# Exploring a minibinder for a Kiloniella HPt domain

The starting design is a 94-residue, three-helix minibinder that lays its first and third helices against an HPt domain-containing protein from Kiloniella. Every structure and binding outcome here is computed, and none has been measured.

Target sequence: MSNEVGEETIPFLVEQFRTDLRTHLAGVLDAARVHDVQELERESHTLKSVSGTFGALRLQERMRLINEACRRGEHEPAFKLVADVGDIGSLTMKAYQDN

Starting binder: SKEKDKRLYKQIKAFLEIQKNMEKELKELGIEDTEEARELKSAMKEFKEVFDEAVKKNGKKPIGKEAKKKLSLLALKIYRLYKSILSKYNEENQ

Folding the sequences together gives this model.
Amino acid sequence: MSNEVGEETIPFLVEQFRTDLRTHLAGVLDAARVHDVQELERESHTLKSVSGTFGALRLQERMRLINEACRRGEHEPAFKLVADVGDIGSLTMKAYQDN
Amino acid sequence: SKEKDKRLYKQIKAFLEIQKNMEKELKELGIEDTEEARELKSAMKEFKEVFDEAVKKNGKKPIGKEAKKKLSLLALKIYRLYKSILSKYNEENQ
Repeated sequence: MSNEVGEETIPFLVEQFRTDLRTHLAGVLDAARVHDVQELERESHTLKSVSGTFGALRLQERMRLINEACRRGEHEPAFKLVADVGDIGSLTMKAYQDN
Repeated sequence: SKEKDKRLYKQIKAFLEIQKNMEKELKELGIEDTEEARELKSAMKEFKEVFDEAVKKNGKKPIGKEAKKKLSLLALKIYRLYKSILSKYNEENQ
């Protein structure tokens, strides 16, 4: 395989945004799976910002709620809010897959 | 080549969509009127102007090397400005 010099900047930047979304979505789901509230707080904060960049408003709003629950010490509500994040995330990734 | 240019067009269109969402995020955070946000919007405007002119001039032909260089430099500027703005906002609002 050969690298495309000079023409790869924009595709690279777009892929960086996609990778960030994918990475932090997995981080939220993993934190909930192992009941790590501190990690859930951190990952939801980051994914909220990344979701905003992609205009993934439903995912962004859900991350905002999860993060706030973590910050207030409302651990069970926070985990409950993660229950359908996998489905929300899958729909989000599908919407941007053609790019 | 034609295939590389088709892919580049698609990635530029994807990046333009990301730019629109950057503007929405800045507005929702209430930081759209800062000096850095204005510089970002100016770079976005120039990016779109360079792209639109390249499409107009070239039609079905590949985008010229100068236009590709300008678009790449503007994309990097846009990326760096946006990350800087968000980093400062997050530090101030932790």

The binder covers a largely hydrophobic patch formed by target Ile10, Leu13, Val14 and Phe17, and reaches target Thr53 on another helix. Below, residues belong to the binder unless marked as the target's. Each design is made from, and compared with, the best so far: the incumbent.

1. What do Phe47Met, Tyr82Arg and Lys83Arg do to affinity? Phe47, in helix 2, rests on target Ile10. In helix 3, Tyr82 hydrogen-bonds to target Thr53 and Lys83 grazes target Asp20. Predicted affinity falls. Arg82 keeps the contact without the hydrogen bond, Met47 only brushes its partner, and Arg83 finds none. The binder also shifts, losing contacts with target Glu7, Val14 and Phe17, so the two rings may have helped seat it.

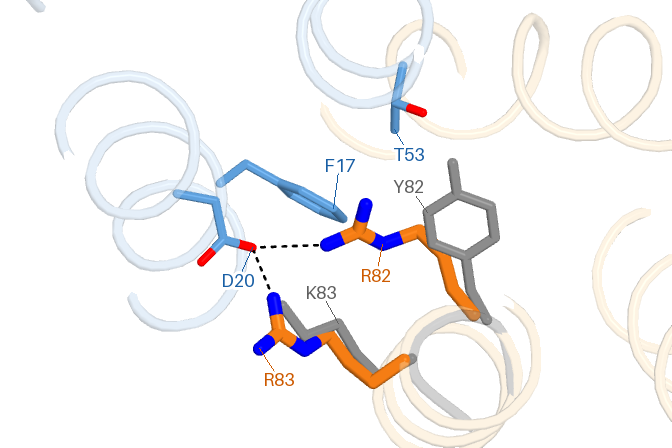
Tyr82Arg and Lys83Arg near target Phe17, Asp20 and Thr53, with the old binder overlaid on the new pose, old side chains gray, new ones orange and target residues blue. The close-ups each come from a single predicted structure, whose polar contacts are dashed; the discussion ignores those that don't recur across predictions.

2. Could Lys10Glu, Ile18Met and Asn21Gln, all in helix 1, give a tighter hold? Lys10 skims target Asp98, Ile18 sits against target Val14 and Phe17, and Asn21 meets target Thr53. No, the predicted hold is looser, and the binder cannot be placed reliably. Glutamate may repel the target's aspartate, or flexible methionine may fit the patch less well.

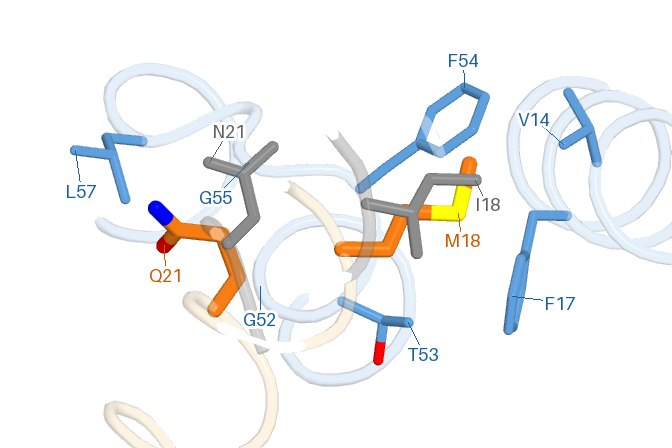
Ile18Met and Asn21Gln near target Val14, Phe17 and Thr53.

3. How would Leu76Tyr and Gln94Trp change the interaction? Leu76, in helix 3, touches target Thr9 and Leu13, while the terminal Gln94 has no steady partner. The predicted strength is about the same. Tyr76 only grazes target Leu13, but Trp94 settles against target Arg42 and His45, so a gain may offset a loss. Neither replacement is kept.

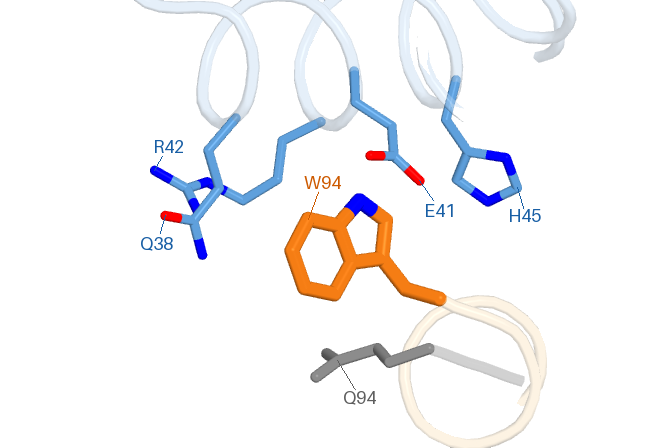
Gln94Trp beside target Arg42 and His45, with the old binder overlaid on the new pose.

4. In which direction do Lys4Asn, Gln11Glu and Ile18Asp push binding? Along helix 1, Lys4 brushes target Glu7, Gln11 rests on target Pro11, and Ile18 covers the hydrophobic patch. Sharply downward, the prediction says, with no dependable pose. Burying aspartate against nonpolar groups is probably costly, as is making the binder more negative beside an acidic target.

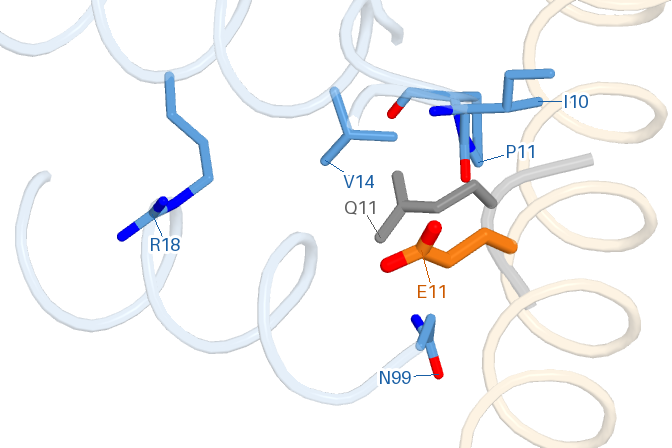
Gln11Glu near target Ile10, Pro11 and Val14.

5. What happens to affinity with Ile18Gln, Lys68Trp and Leu76Phe? Ile18 lies on the patch, Lys68 in helix 3 forms a salt bridge with target Glu7, and Leu76 meets target Thr9 and Leu13. Computed affinity drops steeply, and no clear arrangement emerges. A polar amide on the patch, the removed charge and the added bulk could all contribute.

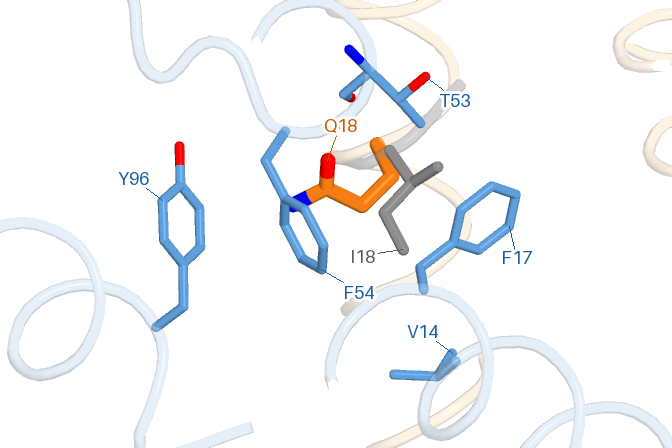
Ile18Gln overlaid on the earlier pose, near target Val14, Phe17 and Phe54.

6. Could Ile18Phe and Asn21Phe tighten the hold? Ile18 contacts target Val14 and Phe17, and Asn21, a turn along, contacts target Thr53. No, the modelled hold is much looser, and the binder's position is uncertain. Both replacements are hydrophobic, but two large rings may simply not fit beneath helix 1.

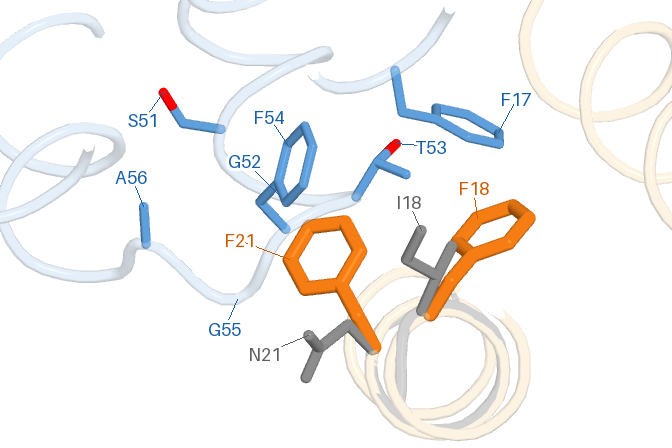
Ile18Phe and Asn21Phe overlaid on the earlier pose, near target Phe17, Thr53 and Phe54.

7. How would Ala14Ser, Ile18Thr and Ala75Tyr change the interaction? Ala14 and Ile18 share target Val14, while Ala75 in helix 3 tucks against target Ile10. They are predicted to weaken it greatly. There is no trustworthy pose to inspect, but the hydroxyls in helix 1 may suit the nonpolar surface poorly, and tyrosine may overfill alanine's space.

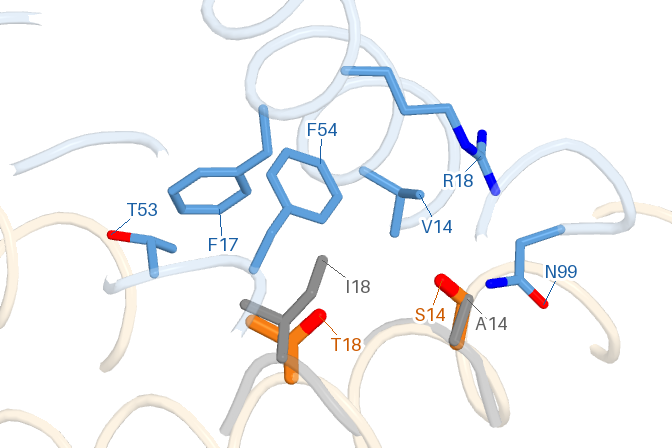
Ile18Thr and Ala14Ser overlaid on the earlier pose, near target Val14, Phe17 and Arg18.

8. Which way do Glu25Asn, Ala75Leu and Tyr82Asn push binding? Glu25 in helix 1 lightly touches target Gly52 and Gln60, Ala75 meets target Ile10, and Tyr82 hydrogen-bonds to target Thr53. Far downward in the prediction, which leaves the pose unresolved. Leucine may crowd position 75, and asparagine lacks tyrosine's reach and flat surface.

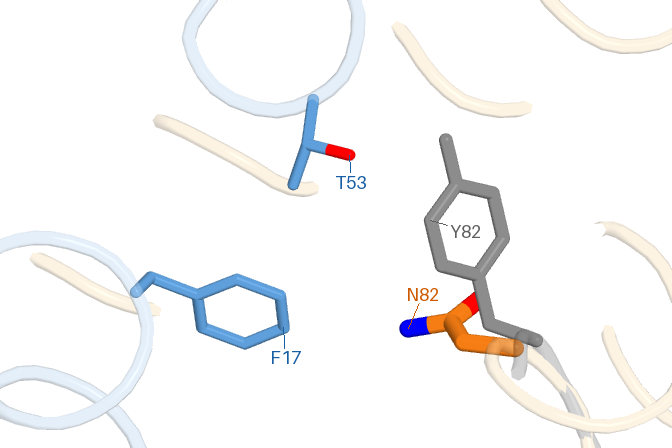
Tyr82Asn overlaid on the earlier pose, near target Phe17 and Thr53.

9. What does Leu73Glu do to affinity? Leu73, in helix 3, has no lasting contact with the target. Nothing meaningful: predicted affinity holds steady, and the starting design remains the incumbent. Glu73 reaches target Val5 while Leu76 leaves target Thr9, perhaps an even trade.

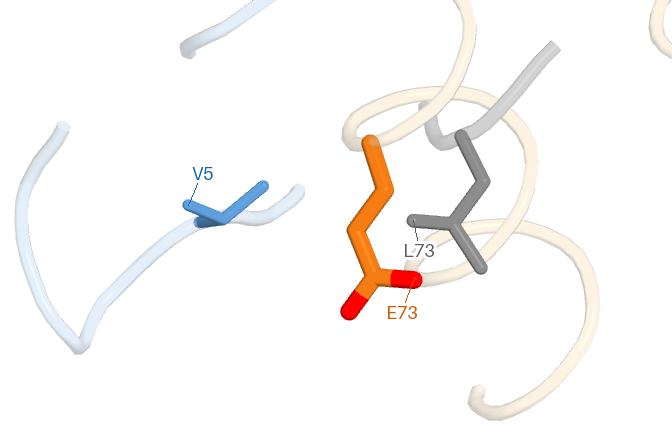
Leu73Glu beside target Val5.

10. Could Ala14Gln, Ile18Leu and Leu73Glu give a tighter hold? Ala14 touches target Val14, Ile18 touches target Val14 and Phe17, and Leu73 has no steady partner. Yes, the predicted hold is tighter, and all three enter the incumbent. Gln14 and Leu18 keep the old contacts, and Leu18 adds target Phe54. Tyr82 gains target Phe17, though Leu76 again leaves target Thr9. Glu73 makes no steady contact here and changed little alone, so the helix 1 pair is the likelier cause, perhaps through leucine's different branching.

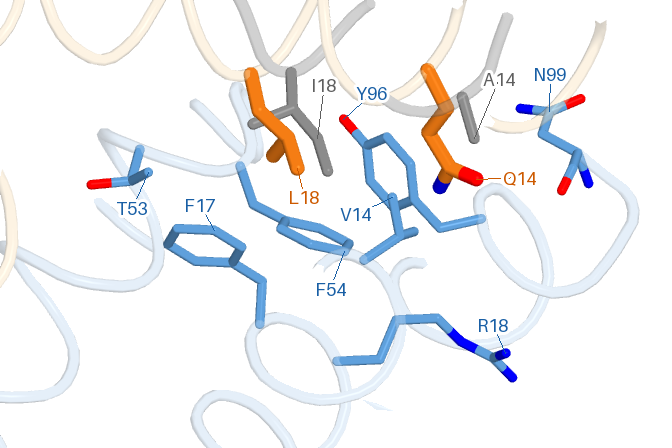
Ile18Leu and Ala14Gln near target Val14, Phe17, Arg18 and Phe54.

11. How would Glu25Lys and Leu71Tyr change the interaction? Glu25 now hydrogen-bonds to target Gln60, and Leu71 in helix 3 grazes target Ile10. They are expected to weaken it severely, and the complex has no reliable geometry. Either the charge reversal or the larger ring could be responsible.

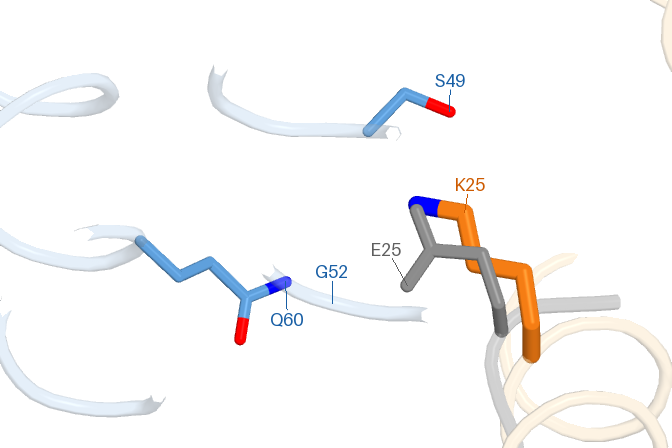
Glu25Lys near target Ser49, Gly52 and Gln60.

12. In which direction do Asn21Gly and Asn90Asp push binding? Asn21 hydrogen-bonds to the backbone of target Thr53, and Asn90, late in helix 3, to target His45. Predicted binding moves strongly upward, and both are carried forward. Gly21 only skims target Gly52 and Thr53, Asp90 keeps its hydrogen bond, and Gln14 gains one to target Arg18. Glycine may let the helix settle more comfortably, and aspartate may partner histidine better, but their effects cannot be separated.

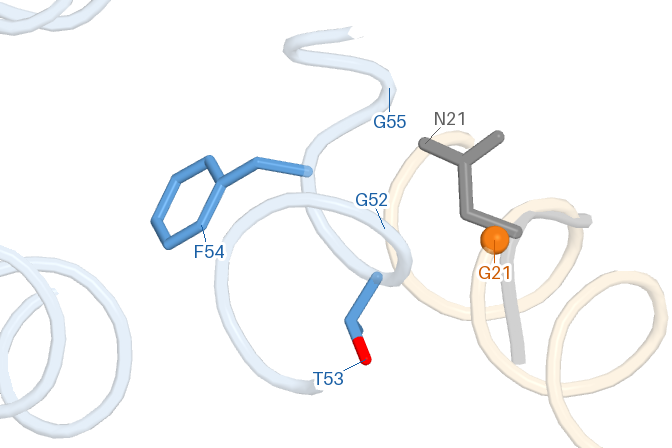
Asn21Gly beside target Gly52, Thr53, Phe54 and Gly55.

13. What do Met22His, Glu73Val and Tyr79Trp do to affinity? Met22 in helix 1 leans on target Phe17, Glu73 now meets target Val5, and Tyr79 in helix 3 spans target Leu13, Gln16 and Phe17. They greatly lower predicted affinity, leaving the binder's placement in doubt. A more polar residue and a bulkier one may spoil the fit around target Phe17.

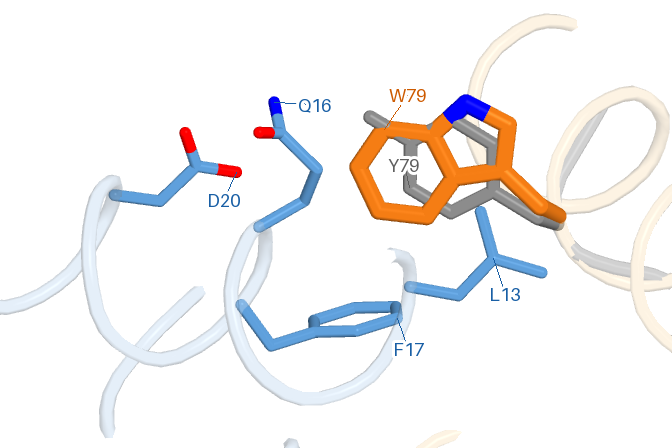
Tyr79Trp overlaid on the earlier pose, near target Leu13, Gln16 and Phe17.

14. Could Ala75Phe, Tyr82Arg and Asp90Ser tighten the hold? Ala75 sits on target Ile10, Tyr82 on target Phe17 and Thr53, and Asp90 on target His45. No, the computed hold is far looser. The binder shifts, Phe75 lands on target Leu13, and positions 82 and 90 lose their hydrogen bonds. Tyr79 gains target Thr53, but Phe15 and Leu18 leave target Val14. The ring at 75 may wedge the binder aside just as two anchors are removed.

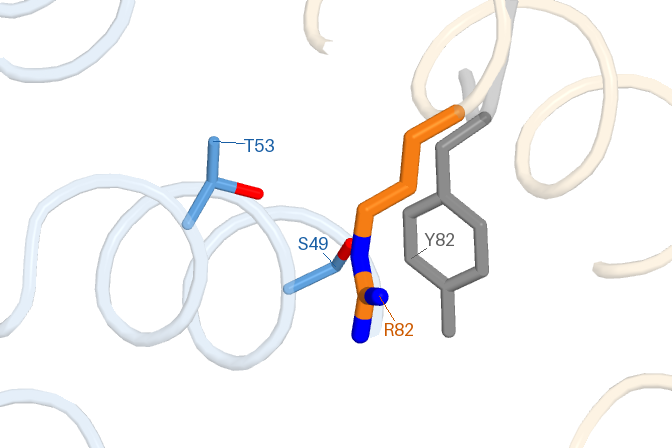
Tyr82Arg near target Ser49 and Thr53, with the old binder overlaid on the new pose.

15. How would Glu25Val change the interaction? The incumbent's Glu25 hydrogen-bonds to target Gln60. It is predicted to strengthen it, and valine is kept. Val25 gives up that bond and rests on target Gly52. As the only replacement, it earns the credit: a compact nonpolar group over glycine's exposed backbone is probably worth more than a hydrogen bond that competes with water.

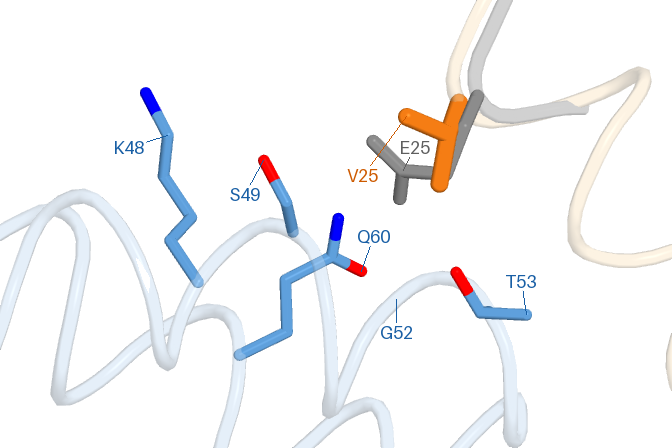
Glu25Val near target Ser49, Gly52 and Gln60.

16. Which way do Ile12Leu, Glu73Gln and Tyr79Phe push binding? Ile12 in helix 1 touches target Ile10, Glu73 touches target Val5, and Tyr79 covers target Leu13, Gln16 and Phe17. Downward, by prediction. Leu12 and Phe79 keep the same partners, while Gln73 loses its contact. Since position 73 mattered little when changed alone, the contacts do not readily explain the drop.

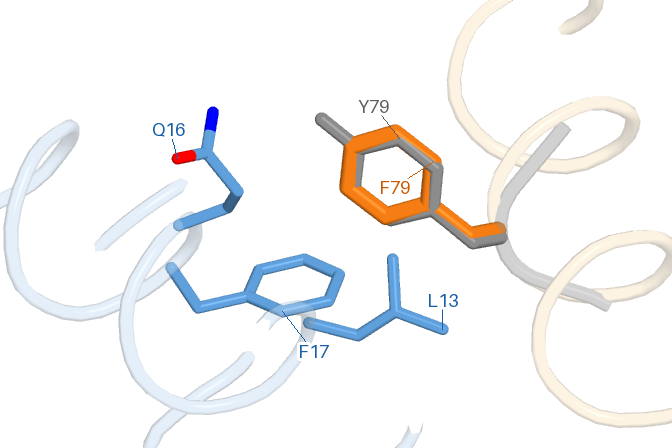
Tyr79Phe beside target Leu13, Gln16 and Phe17.

17. What do Leu18Ile and Asp90Thr do to affinity? Leu18 nestles among target Val14, Phe17, Thr53 and Phe54, and Asp90 hydrogen-bonds to target His45. Modelled affinity falls a long way. Ile18 loses target Thr53, and Thr90 merely brushes target His45 and Ser49. The missing hydrogen bond and the altered branching are both plausible causes.

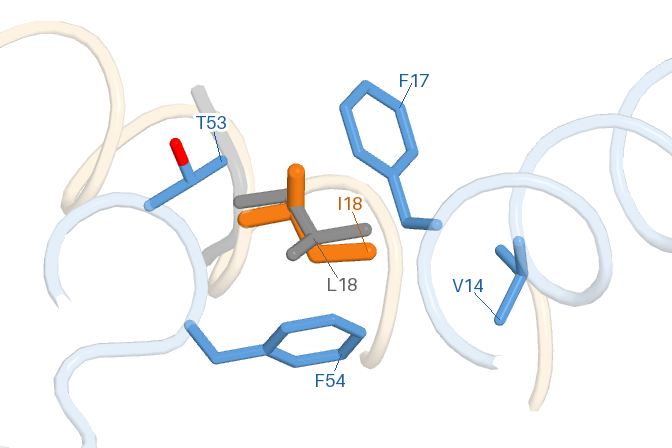
Leu18Ile among target Val14, Phe17, Thr53 and Phe54.

18. Could Met22Tyr, Tyr82Asp and Lys83Leu give a tighter hold? Met22 and Tyr82 both touch target Phe17, Tyr82 also hydrogen-bonds to target Thr53, and Lys83 now forms a salt bridge with target Asp20. No, the expected hold is much looser, with no convincing pose. Leucine cannot make the salt bridge, and the other replacements probably disturb the packing around target Phe17.

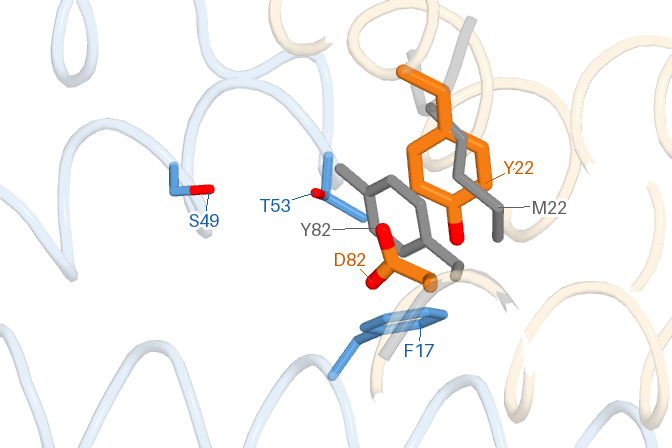
Tyr82Asp and Met22Tyr near target Phe17, Ser49 and Thr53.

The best overall is design 15, predicted to bind far better than the start. It carries Ala14Gln, Ile18Leu, Asn21Gly, Glu25Val, Leu73Glu and Asn90Asp.

Final binder: SKEKDKRLYKQIKQFLELQKGMEKVLKELGIEDTEEARELKSAMKEFKEVFDEAVKKNGKKPIGKEAKKKLSELALKIYRLYKSILSKYDEENQ

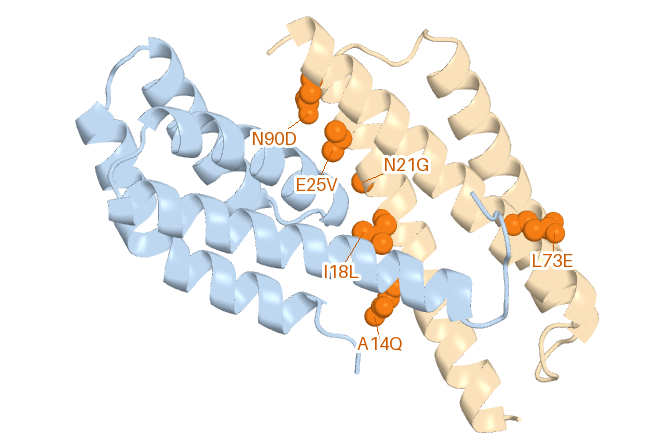
The final complex, with the target pale blue, the binder pale orange and side chains that differ from the start as orange spheres.

The predictions favor a closely fitted hydrophobic center, with Leu18, Met22, Tyr79 and Tyr82 around target Phe17, and Ile12, Phe47 and a small Ala75 against target Ile10. Near target Gly52 and Thr53 they prefer little bulk: glycine at 21 and valine at 25. Polar partners belong around the rim, where Gln14 meets target Arg18, Lys83 meets target Asp20 and Asp90 meets target His45.

They disfavor designs with polar or aromatic residues at 18, larger side chains at 21 or 75, or the loss of Tyr82 or Asp90. Among these preferences only Val25 is tested alone, so the rest are inferences from contacts and from replacements made together.